# Designing an antibody Fv against flagellar protein FlbD

The target is the bacterial flagellar protein FlbD: MIRLTRLNGSEFVLNAELIREVEATPDTILTLVSGERLLVRDGVDDVVAAVLEYRRTVYQGMPNQGGNDA

The starting Fv, numbered sequentially along each chain: VH: QVQLVESGGGVVQPGRSLRLSCAASGFTFSINDMHWVRQAPGKGLEWVAVIDWVRGKKYYTDSVKGRFTISRDNSKNTLYLQMNTLRAEDTAVYYCARDLEDPYDISLNFMGVWGKGTTVTVSS VL: DIQMTQSPSSLSASVGDRVTITCRASQSVRSLVNWYQQKPGKAPKLLIYAASSLLSGVPSRFSGSGSGTDFTLTISSLQPEDFATYYCQQDYEFPRTFGGGTKVEIK

Computed backbone of the complex, before any changes:
Amino acid sequence: MIRLTRLNGSEFVLNAELIREVEATPDTILTLVSGERLLVRDGVDDVVAAVLEYRRTVYQGMPNQGGNDA
Amino acid sequence: QVQLVESGGGVVQPGRSLRLSCAASGFTFSINDMHWVRQAPGKGLEWVAVIDWVRGKKYYTDSVKGRFTISRDNSKNTLYLQMNTLRAEDTAVYYCARDLEDPYDISLNFMGVWGKGTTVTVSS
Amino acid sequence: DIQMTQSPSSLSASVGDRVTITCRASQSVRSLVNWYQQKPGKAPKLLIYAASSLLSGVPSRFSGSGSGTDFTLTISSLQPEDFATYYCQQDYEFPRTFGGGTKVEIK
């Protein structure tokens, strides 16, 4: 899960695995695998960094090596 | 059923303190942003405060900053408003409100559920 | 803070009339304006969010439009139960702010 900020400054949580693409026009738009499009206040680089941190936590920072990828 | 029930209102003298409660039921309280909104007698609506569920960030209208504290206890499904140094202009009906999300766009939210309100009167 | 200027402050109209209420923000709020209805002694009821999205269960005679700074609530055919005060609210930044309200009276 990653934390994102709505255009209105409130926060929400999104499963990072649902993000298909991220673009700025000029607001940051997340296109989800479902086809939904979310407007967020986070910059594109901030979203990329959050996704990378999520993936690092899942594969490298977990104390339990039991596979959720089997 | 979704319910919000405010309590703790009353008549108090200026400079005193009062704590409002909002008991929530029928939804997962711990993952919802919650607001206080007030309405002075014969006047319009004034947004007072919000507490964000993700990081617990708090925002206030300018007239209450430093005097009011919004808080929540997720184990009791209860929202609070601690009102210190009360003034006559704080006299109002106080509503708690719950954010809802658009069913197709989680990036859109709005105050979709309201309690019935509790009345605070600050007079000498 | 963003100021919301609502007009008119009150109006009287007949059943069946088309009623238009306007709201102007002191700066752009994109499309993030909500509209509420409030009857005497009752809590506010959300009608419209994001300028034009009608909340489920709200009659289709209510509609909203606008973006940027200028917003409109329209009641296409006023009904006796629409006697109420209506508020706009910007939902773009903290603190959230409401317009001053429009009292609708039916003649």
């Amino acid at each position: 899960m990653i934390r994102l900020t709505r255009l209105n400054g409130s926060e929400f949580v999104l499963n990072a695995e649902l993000i298909r693409e991220v673009e700025a026009t000029p607001d940051t738009i997340l296109t989800l695998v479902s086809g939904e499009r979310l407007l967020v206040r986070d910059g594109v680089d901030d979203v990329v960094a959050a996704v990378l941190e999520y993936r690092r936590t899942v594969y490298q920072g977990m104390p339990n090596q039991g596979g959720n990828d089997a | 059923q979704v319910q919000l029930v405010e309590s703790g209102g009353g008549v108090v003298q200026p400079g005193r303190s009062l704590r409002l409660s909002c008991a929530a039921s029928g939804f997962t309280f711990s993952i919802n942003d919650m607001h206080w909104v007030r309405q002075a007698p014969g006047k319009g609506l004034e947004w007072v405060a919000v507490i964000d569920w993700v990081r617990g960030k708090k925002y206030y209208t300018d007239s209450v900053k430093g005097r009011f504290t919004i808080s929540r206890d997720n184990s009791k499904n209860t929202l609070y408003l601690q009102m210190n140094t009360l003034r006559a202009e704080d006299t109002a009906v106080y509503y708690c409100a719950r954010d809802l999300e658009d069913p197709y766009d989680i990036s859109l939210n709005f105050m979709g559920v309201w309690g019935k309100g509790t009345t605070v009167t600050v007079s000498s | 803070d963003i100021q919301m200027t609502q007009s008119p402050s009150s109006l009287s109209a007949s059943v069946g009339d088309r009623v238009t209420i306007t709201c102007r923000a002191s700066q752009s709020v994109r499309s993030l304006v909500n509209w509420y209805q409030q009857k005497p002694g009752k809590a506010p009821k959300l009608l419209i969010y994001a300028a034009s999205s009608l909340l489920s269960g709200v009659p289709s005679r209510f509609s909203g439009s606008g973006s940027g700074t200028d917003f409109t609530l329209t009641i296409s055919s006023l009904q006796p139960e629409d006697f109420a005060t209506y508020y706009c609210q910007q939902d773009y930044e903290f603190p959230r702010t409401f317009g001053g309200g429009t009292k609708v009276e039916i003649k």

Every structure and binding effect here comes from computation, not from an experiment.

## Round 1: H:D52R, H:Y104I, H:D105W, H:N109T

H: and L: mark the binder's heavy and light chains, and target residues have no prefix. Before these swaps, H:D52 sits near the like-charged E11, H:Y104 grazes E36, and H:D105 brushes E36, R37 and L38. H:N109 rests against R6 and hydrogen-bonds to N8 and S10.

The mutant looks like a large step backward in predicted binding, so the starting design stays. It cannot be placed reliably on the target. Disturbing the H:N109 bonds or adding bulk at H:105 could be responsible, but no swap is isolated.

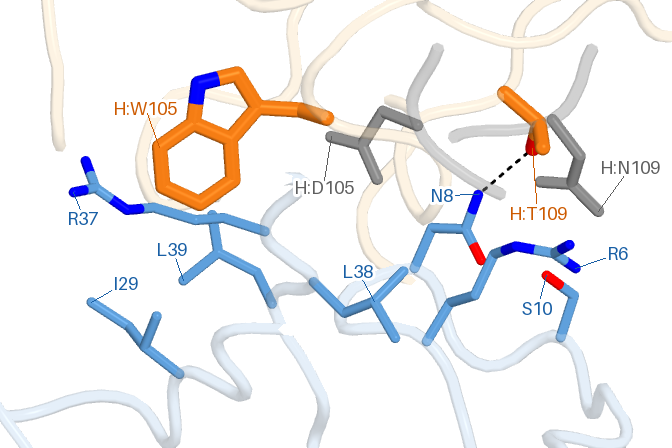
H:N109T and H:D105W are shown with R6, N8, S10, I29, R37, L38 and L39, with old side chains gray, new ones orange and target residues blue. In every panel, a dashed line is a polar contact in that particular model; the description keeps to bonds found in a majority of the models.

## Round 2: H:I106P

In CDR-H3, H:I106 lies against F12 and L38, and its backbone hydrogen-bonds to R6. Following the swap, predicted binding is enhanced, and this becomes the best design so far.

Proline makes the same contacts, so they do not explain the gain. Its ring restricts the backbone and may hold the loop in its binding shape while still offering a nonpolar surface.

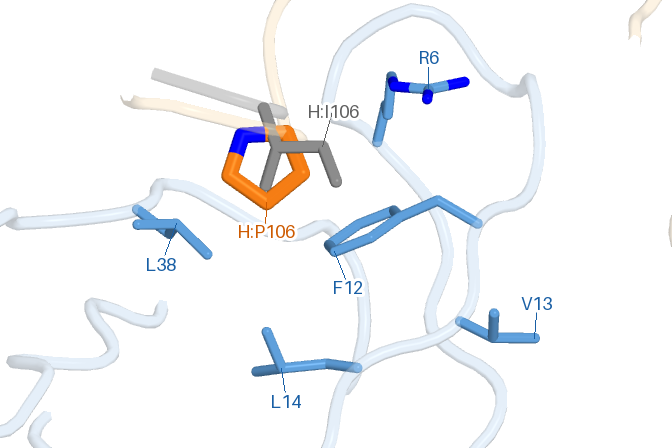
H:I106P is shown with R6, F12, V13, L14 and L38.

## Round 3: H:D105Y

H:D105 now leans on L38, close to the negative charge of E36. Relative to the best design so far, tyrosine greatly weakens the predicted association and is dropped.

No dependable bound arrangement emerges. Removing a repulsive charge should help in principle, so the aromatic ring may simply be too large here.

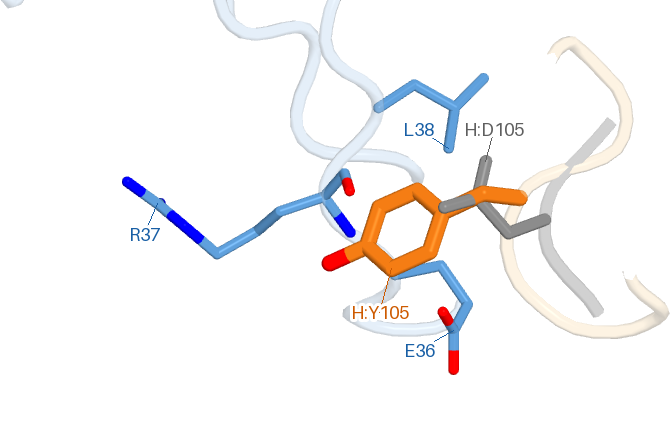
H:D105Y is laid onto the earlier design's pose beside E36, R37 and L38.

## Round 4: H:S107A, L:R96K

Two swaps are made: one at H:S107, which touches F12 and L38, and one at L:R96 in CDR-L3, which rests on N8 and hydrogen-bonds to its backbone. The predicted outcome is essentially no change, and neither is carried forward from this round.

Alanine keeps both contacts, suggesting that the serine hydroxyl is dispensable. Lysine keeps the hydrogen bond but stops packing against N8, a role that L:D91 picks up.

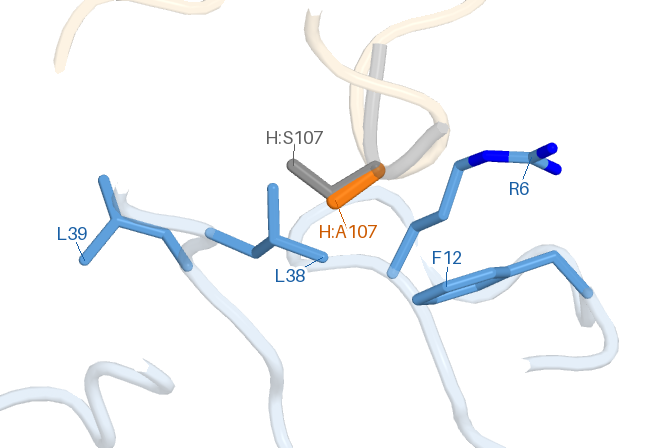
H:S107A is shown with R6, F12, L38 and L39.

## Round 5: H:D52Q, H:Y104R, H:D105N, H:S107A

H:D52 and H:D105 each sit near a target acid, E11 and E36 respectively. H:Y104 contacts E36, H:D105 also touches L38, and H:S107 meets F12 and L38. The mutant looks like an improvement in predicted binding, and all four swaps are kept.

H:N105 fits against E36 and L38 and hydrogen-bonds to the backbone of R37. H:Q52 skims G9, S10 and E11, while H:R104 and H:A107 retain their predecessors' contacts. Replacing acids with amides and adding a positive charge plausibly suits the target's glutamates, though the credit cannot be divided.

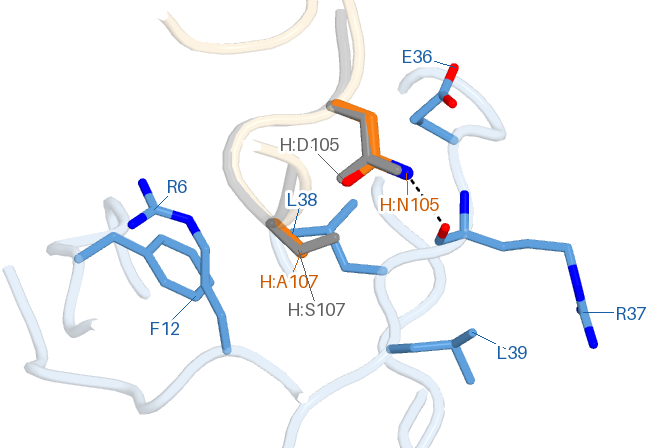
H:S107A and H:D105N are shown with R6, F12, E36, R37, L38 and L39.

## Round 6: H:K57R, H:L108Y

H:K57 in CDR-H2 lies along E11 and forms a salt bridge with it, while H:L108 just reaches R6. Following these swaps, predicted binding is reduced, and both are discarded.

Arginine preserves the salt bridge but loses the packing. Tyrosine still only grazes R6, and its neighbor H:A107 loses contact with F12. Either loss could account for the decline.

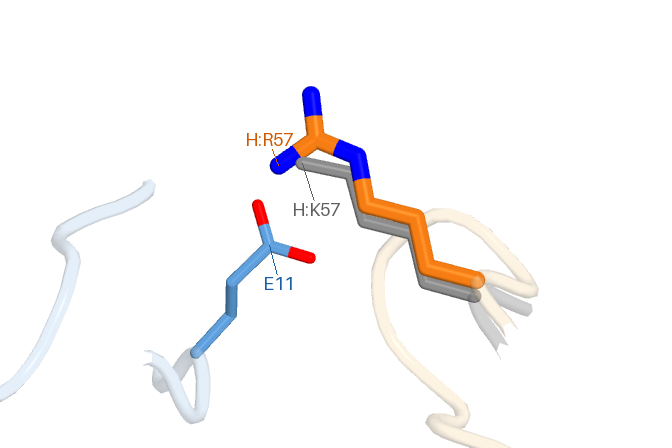
H:K57R is shown with E11.

## Round 7: H:E101N, H:R104L, H:A107L, L:D91G

H:E101 forms a salt bridge with R6, H:R104 touches E36, H:A107 sits against F12 and L38, and L:D91 hydrogen-bonds to N8. Relative to the best design so far, the swaps sharply weaken the modelled association, and none is kept.

The variant has no trustworthy placement. It removes charged partners for R6, E36 and N8 and enlarges a small packing residue, any of which might be costly.

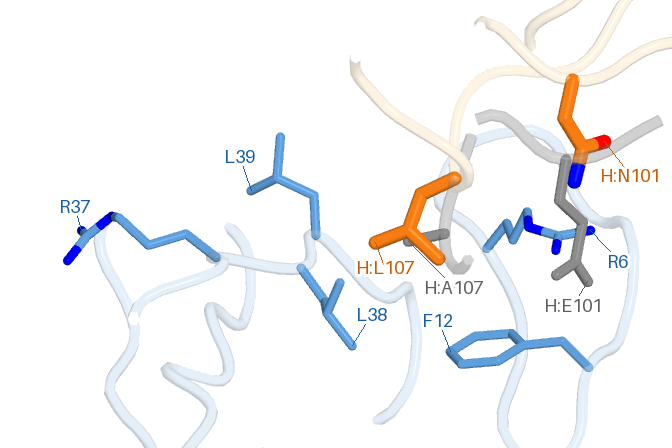
H:A107L and H:E101N are shown with R6, F12, R37, L38 and L39.

## Round 8: L:R30L, L:R96W

Two arginines are swapped for hydrophobic residues. L:R30 in CDR-L1 rests on L7 and forms a salt bridge with D27, and L:R96 holds N8 through packing and a bond to its backbone. The predicted outcome is a steep decline, so both arginines stay.

Leucine only brushes L7 and D27, and tryptophan hardly meets N8. H:N109 loses its bond to S10 and L:L32 comes off N8. L:D91 now bonds to N8 through its backbone, and H:Q52 gains contact with S10, but these shifts apparently cannot replace the arginines' polar interactions.

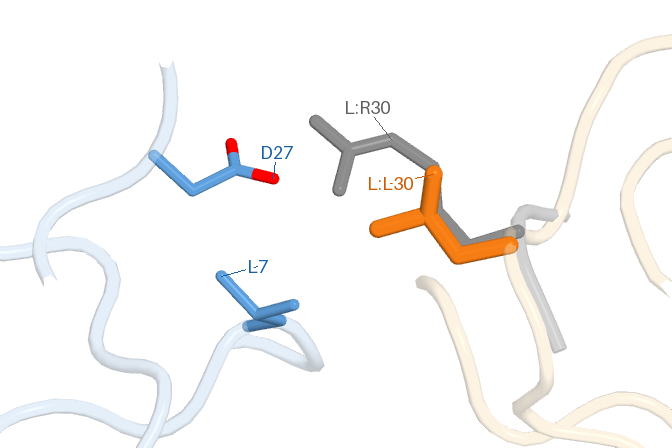
L:R30L is shown with L7 and D27.

## Round 9: H:D33V, H:K57M, L:L32N, L:D91A

H:D33 in CDR-H1 lightly touches R6 and S10, and H:K57 pairs with E11. L:L32 covers L7 and N8, and L:D91 hydrogen-bonds to N8. In the prediction, this mutant looks like a major setback and is set aside.

Its position on the target is uncertain, leaving only chemical clues. Methionine cannot form the salt bridge, alanine cannot make the side-chain hydrogen bond, and asparagine is probably a poorer partner for L7.

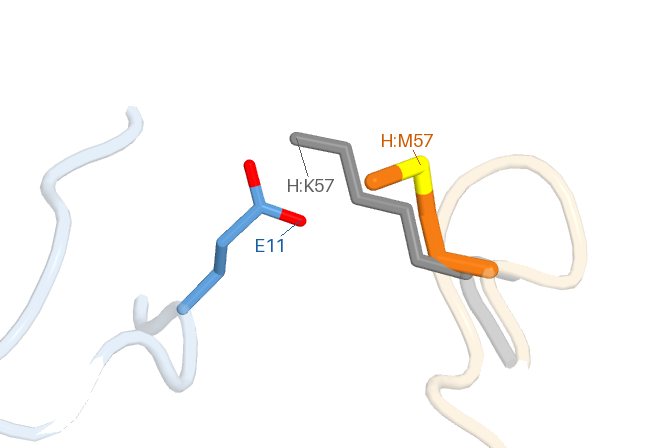
H:K57M is laid onto the earlier design's pose beside E11.

## Round 10: L:R96N

L:R96 lies against N8 and hydrogen-bonds to its backbone. Following this single swap, predicted binding is greatly reduced, and arginine is retained.

Asparagine makes no lasting target contact, probably because it is too short. The effect spreads: although H:Q52 gains contact with S10, H:N109 loses its bond there, L:R30 leaves L7 and L:L32 leaves N8. A long hydrogen-bond donor at L:96 seems to help seat this whole stretch of the target.

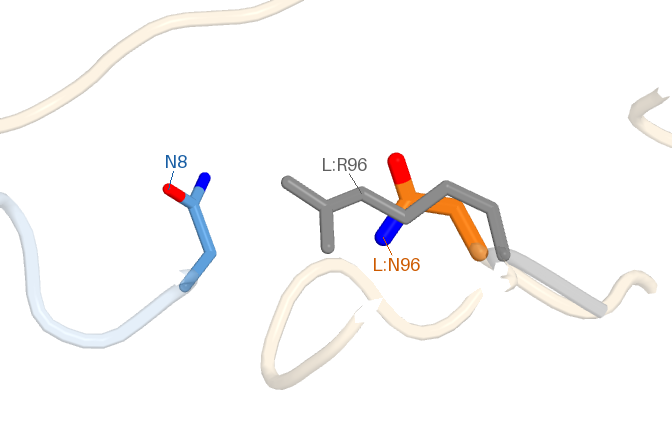
L:R96N is shown with N8.

## Round 11: H:N105P, H:P106E, H:N109T, L:R30D

H:N105 engages E36, R37 and L38, and H:P106 meets R6, F12 and L38. H:N109 contacts R6, N8 and S10, while L:R30 touches L7 and pairs with D27. Relative to the best design so far, the swaps severely weaken the computed association and are rejected.

H:P105 merely skims R37 and L38, and neither new acid holds a steady contact. H:A107 gains a backbone bond to R6 but leaves F12 and L38, and L:L32 leaves L7. Acids likely suit neither the hydrophobic patch nor the neighborhood of D27. H:T109 keeps the asparagine's contacts and adds a backbone bond to N8, making it a less likely culprit.

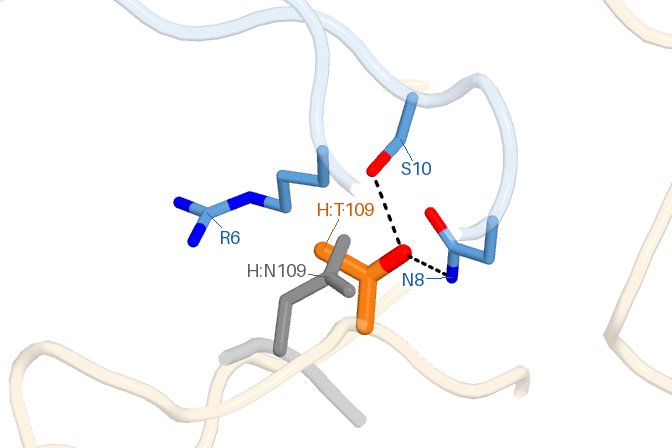
H:N109T is shown with R6, N8 and S10.

## Round 12: H:L108M, L:L32I, L:Y92L, L:F94W

Swaps are made at H:L108, which grazes R6, and at three light-chain contacts: L:L32 against L7 and N8, L:Y92 with its backbone bond to R41, and L:F94 over G9. The predicted outcome is a decline, and none is adopted.

All four new residues make only glancing contact, and the R41 bond disappears. L:R30 also leaves L7, and L:D91 bonds to N8 through its backbone instead of its side chain. The fit here appears to depend on shape as well as hydrophobicity.

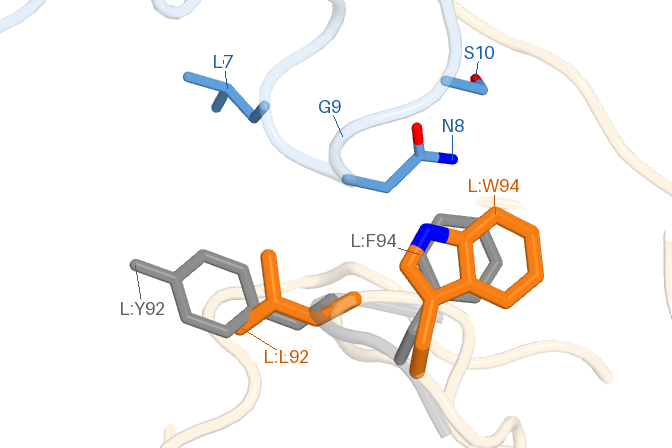
L:Y92L and L:F94W are shown with L7, N8, G9 and S10.

## Round 13: H:N32H, L:R96K

H:N32 in CDR-H1 has no consistent target contact, while L:R96 touches N8 and bonds to its backbone. The mutant looks like an improvement in modelled binding and becomes the best design so far.

Lysine keeps the hydrogen bond and L:D91 takes over the packing against N8, as in round 4. Histidine makes no steady contact. Because L:R96K gave no net gain in that earlier pairing, the contacts do not settle the cause. An indirect effect of histidine or of the changed background is possible.

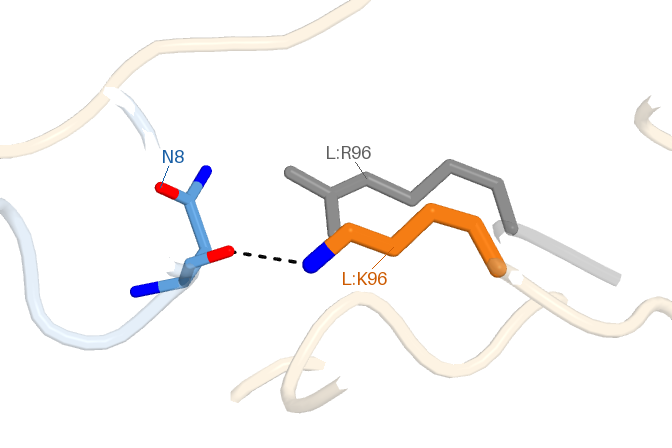
L:R96K is shown with N8.

## Round 14: H:R55Q, H:A107D, L:R30K, L:Y92S

H:R55 packs against the like-charged R3 and against E11, with which it forms a salt bridge. H:A107 touches F12 and L38, L:R30 engages L7 and D27, and the L:Y92 backbone bonds to R41. Following the swaps, predicted binding is heavily reduced, and all are dropped.

No reliable complex is obtained. Losing a salt bridge to E11 or placing an acid on the hydrophobic patch may outweigh any relief of repulsion from R3.

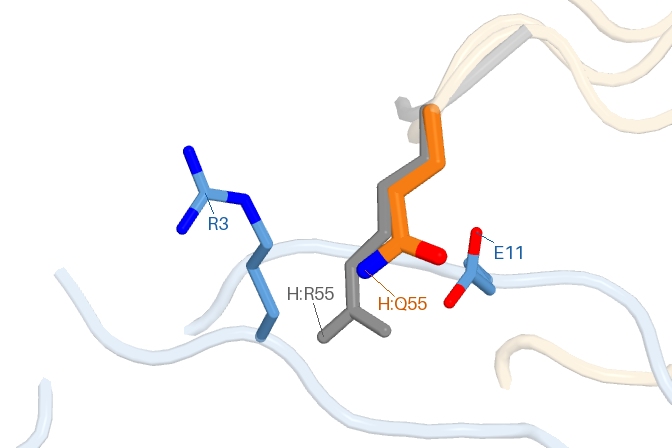
H:R55Q is laid onto the earlier design's pose beside R3 and E11.

## Round 15: H:L108Y

H:L108 has only a marginal contact with R6. Relative to the best design so far, tyrosine weakens the predicted association, so leucine stays.

The ring just brushes R6 and L39, while H:N105 loses contact with E36 and H:A107 with F12. The F12 loss also occurs in round 6, suggesting that tyrosine here nudges CDR-H3 out of position.

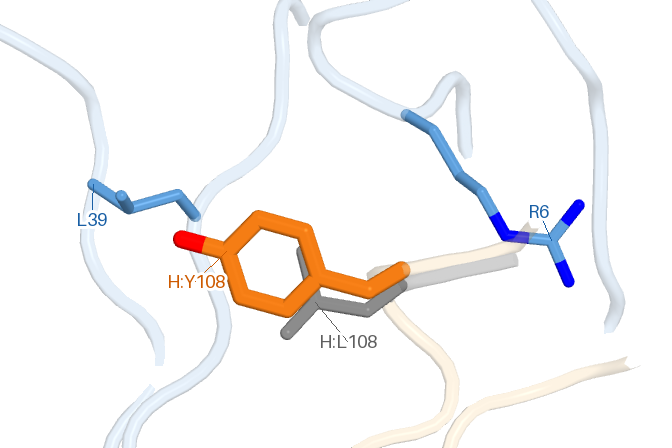
H:L108Y is shown with R6 and L39.

## Round 16: L:F94Y

This swap adds a hydroxyl to L:F94, whose ring lies over G9. The predicted outcome is about the same binding, and phenylalanine is kept.

Tyrosine covers G9 too, so the ring probably supplies the useful contact and the hydroxyl adds little.

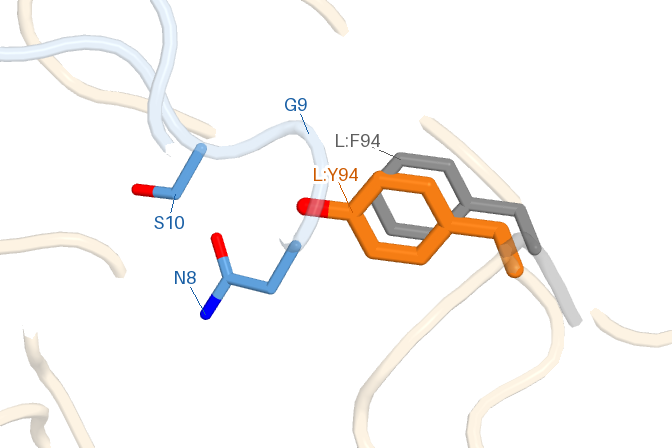
L:F94Y is shown with N8, G9 and S10.

## The resulting design and what FlbD wants

The best design overall: VH: QVQLVESGGGVVQPGRSLRLSCAASGFTFSIHDMHWVRQAPGKGLEWVAVIQWVRGKKYYTDSVKGRFTISRDNSKNTLYLQMNTLRAEDTAVYYCARDLEDPRNPALNFMGVWGKGTTVTVSS VL: DIQMTQSPSSLSASVGDRVTITCRASQSVRSLVNWYQQKPGKAPKLLIYAASSLLSGVPSRFSGSGSGTDFTLTISSLQPEDFATYYCQQDYEFPKTFGGGTKVEIK

It carries H:N32H, H:D52Q, H:Y104R, H:D105N, H:I106P, H:S107A and L:R96K, and is predicted to bind far better than the start. In its confidently modelled interface, H:Q52 hydrogen-bonds to the backbone of G9 and H:R104 forms a salt bridge with E36.

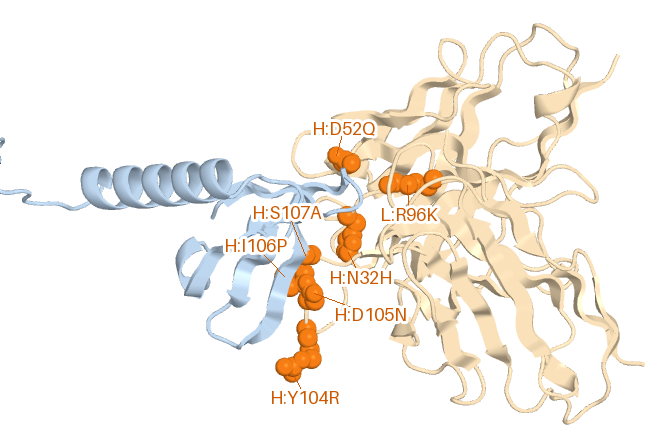
The whole final complex is shown with the target pale blue, the binder pale orange and side chains that differ from the start as orange spheres.

The predictions favor compact, nonpolar residues on the F12 and L38 patch, with proline at H:106 and alanine at H:107, where serine is also tolerated. Near the target's glutamates they favor neutral amides at H:52 and H:105, although those swaps arrive as part of a group.

Around L7, N8 and G9, they favor a long, positive donor at L:96, either lysine or arginine, with hydrogen-bonding side chains at L:91 and H:109. Leucine at L:32 and phenylalanine or tyrosine at L:94 supply the packing, and the L:Y92 backbone reaches R41. Opposite charges complete the predicted interface: H:R55 and H:K57 with E11, H:E101 with R6, H:R104 with E36 and L:R30 with D27. H:W53 and H:V54 also pack against the target but are never varied.

The clearest things to avoid, each tested alone, are tyrosine at H:105 or H:108 and asparagine at L:96. With less certainty, because the swaps come in groups, the predictions also disfavor acids at H:106 or H:107, removing salt-bridge partners, and reshaping the light-chain residues around L7 and N8.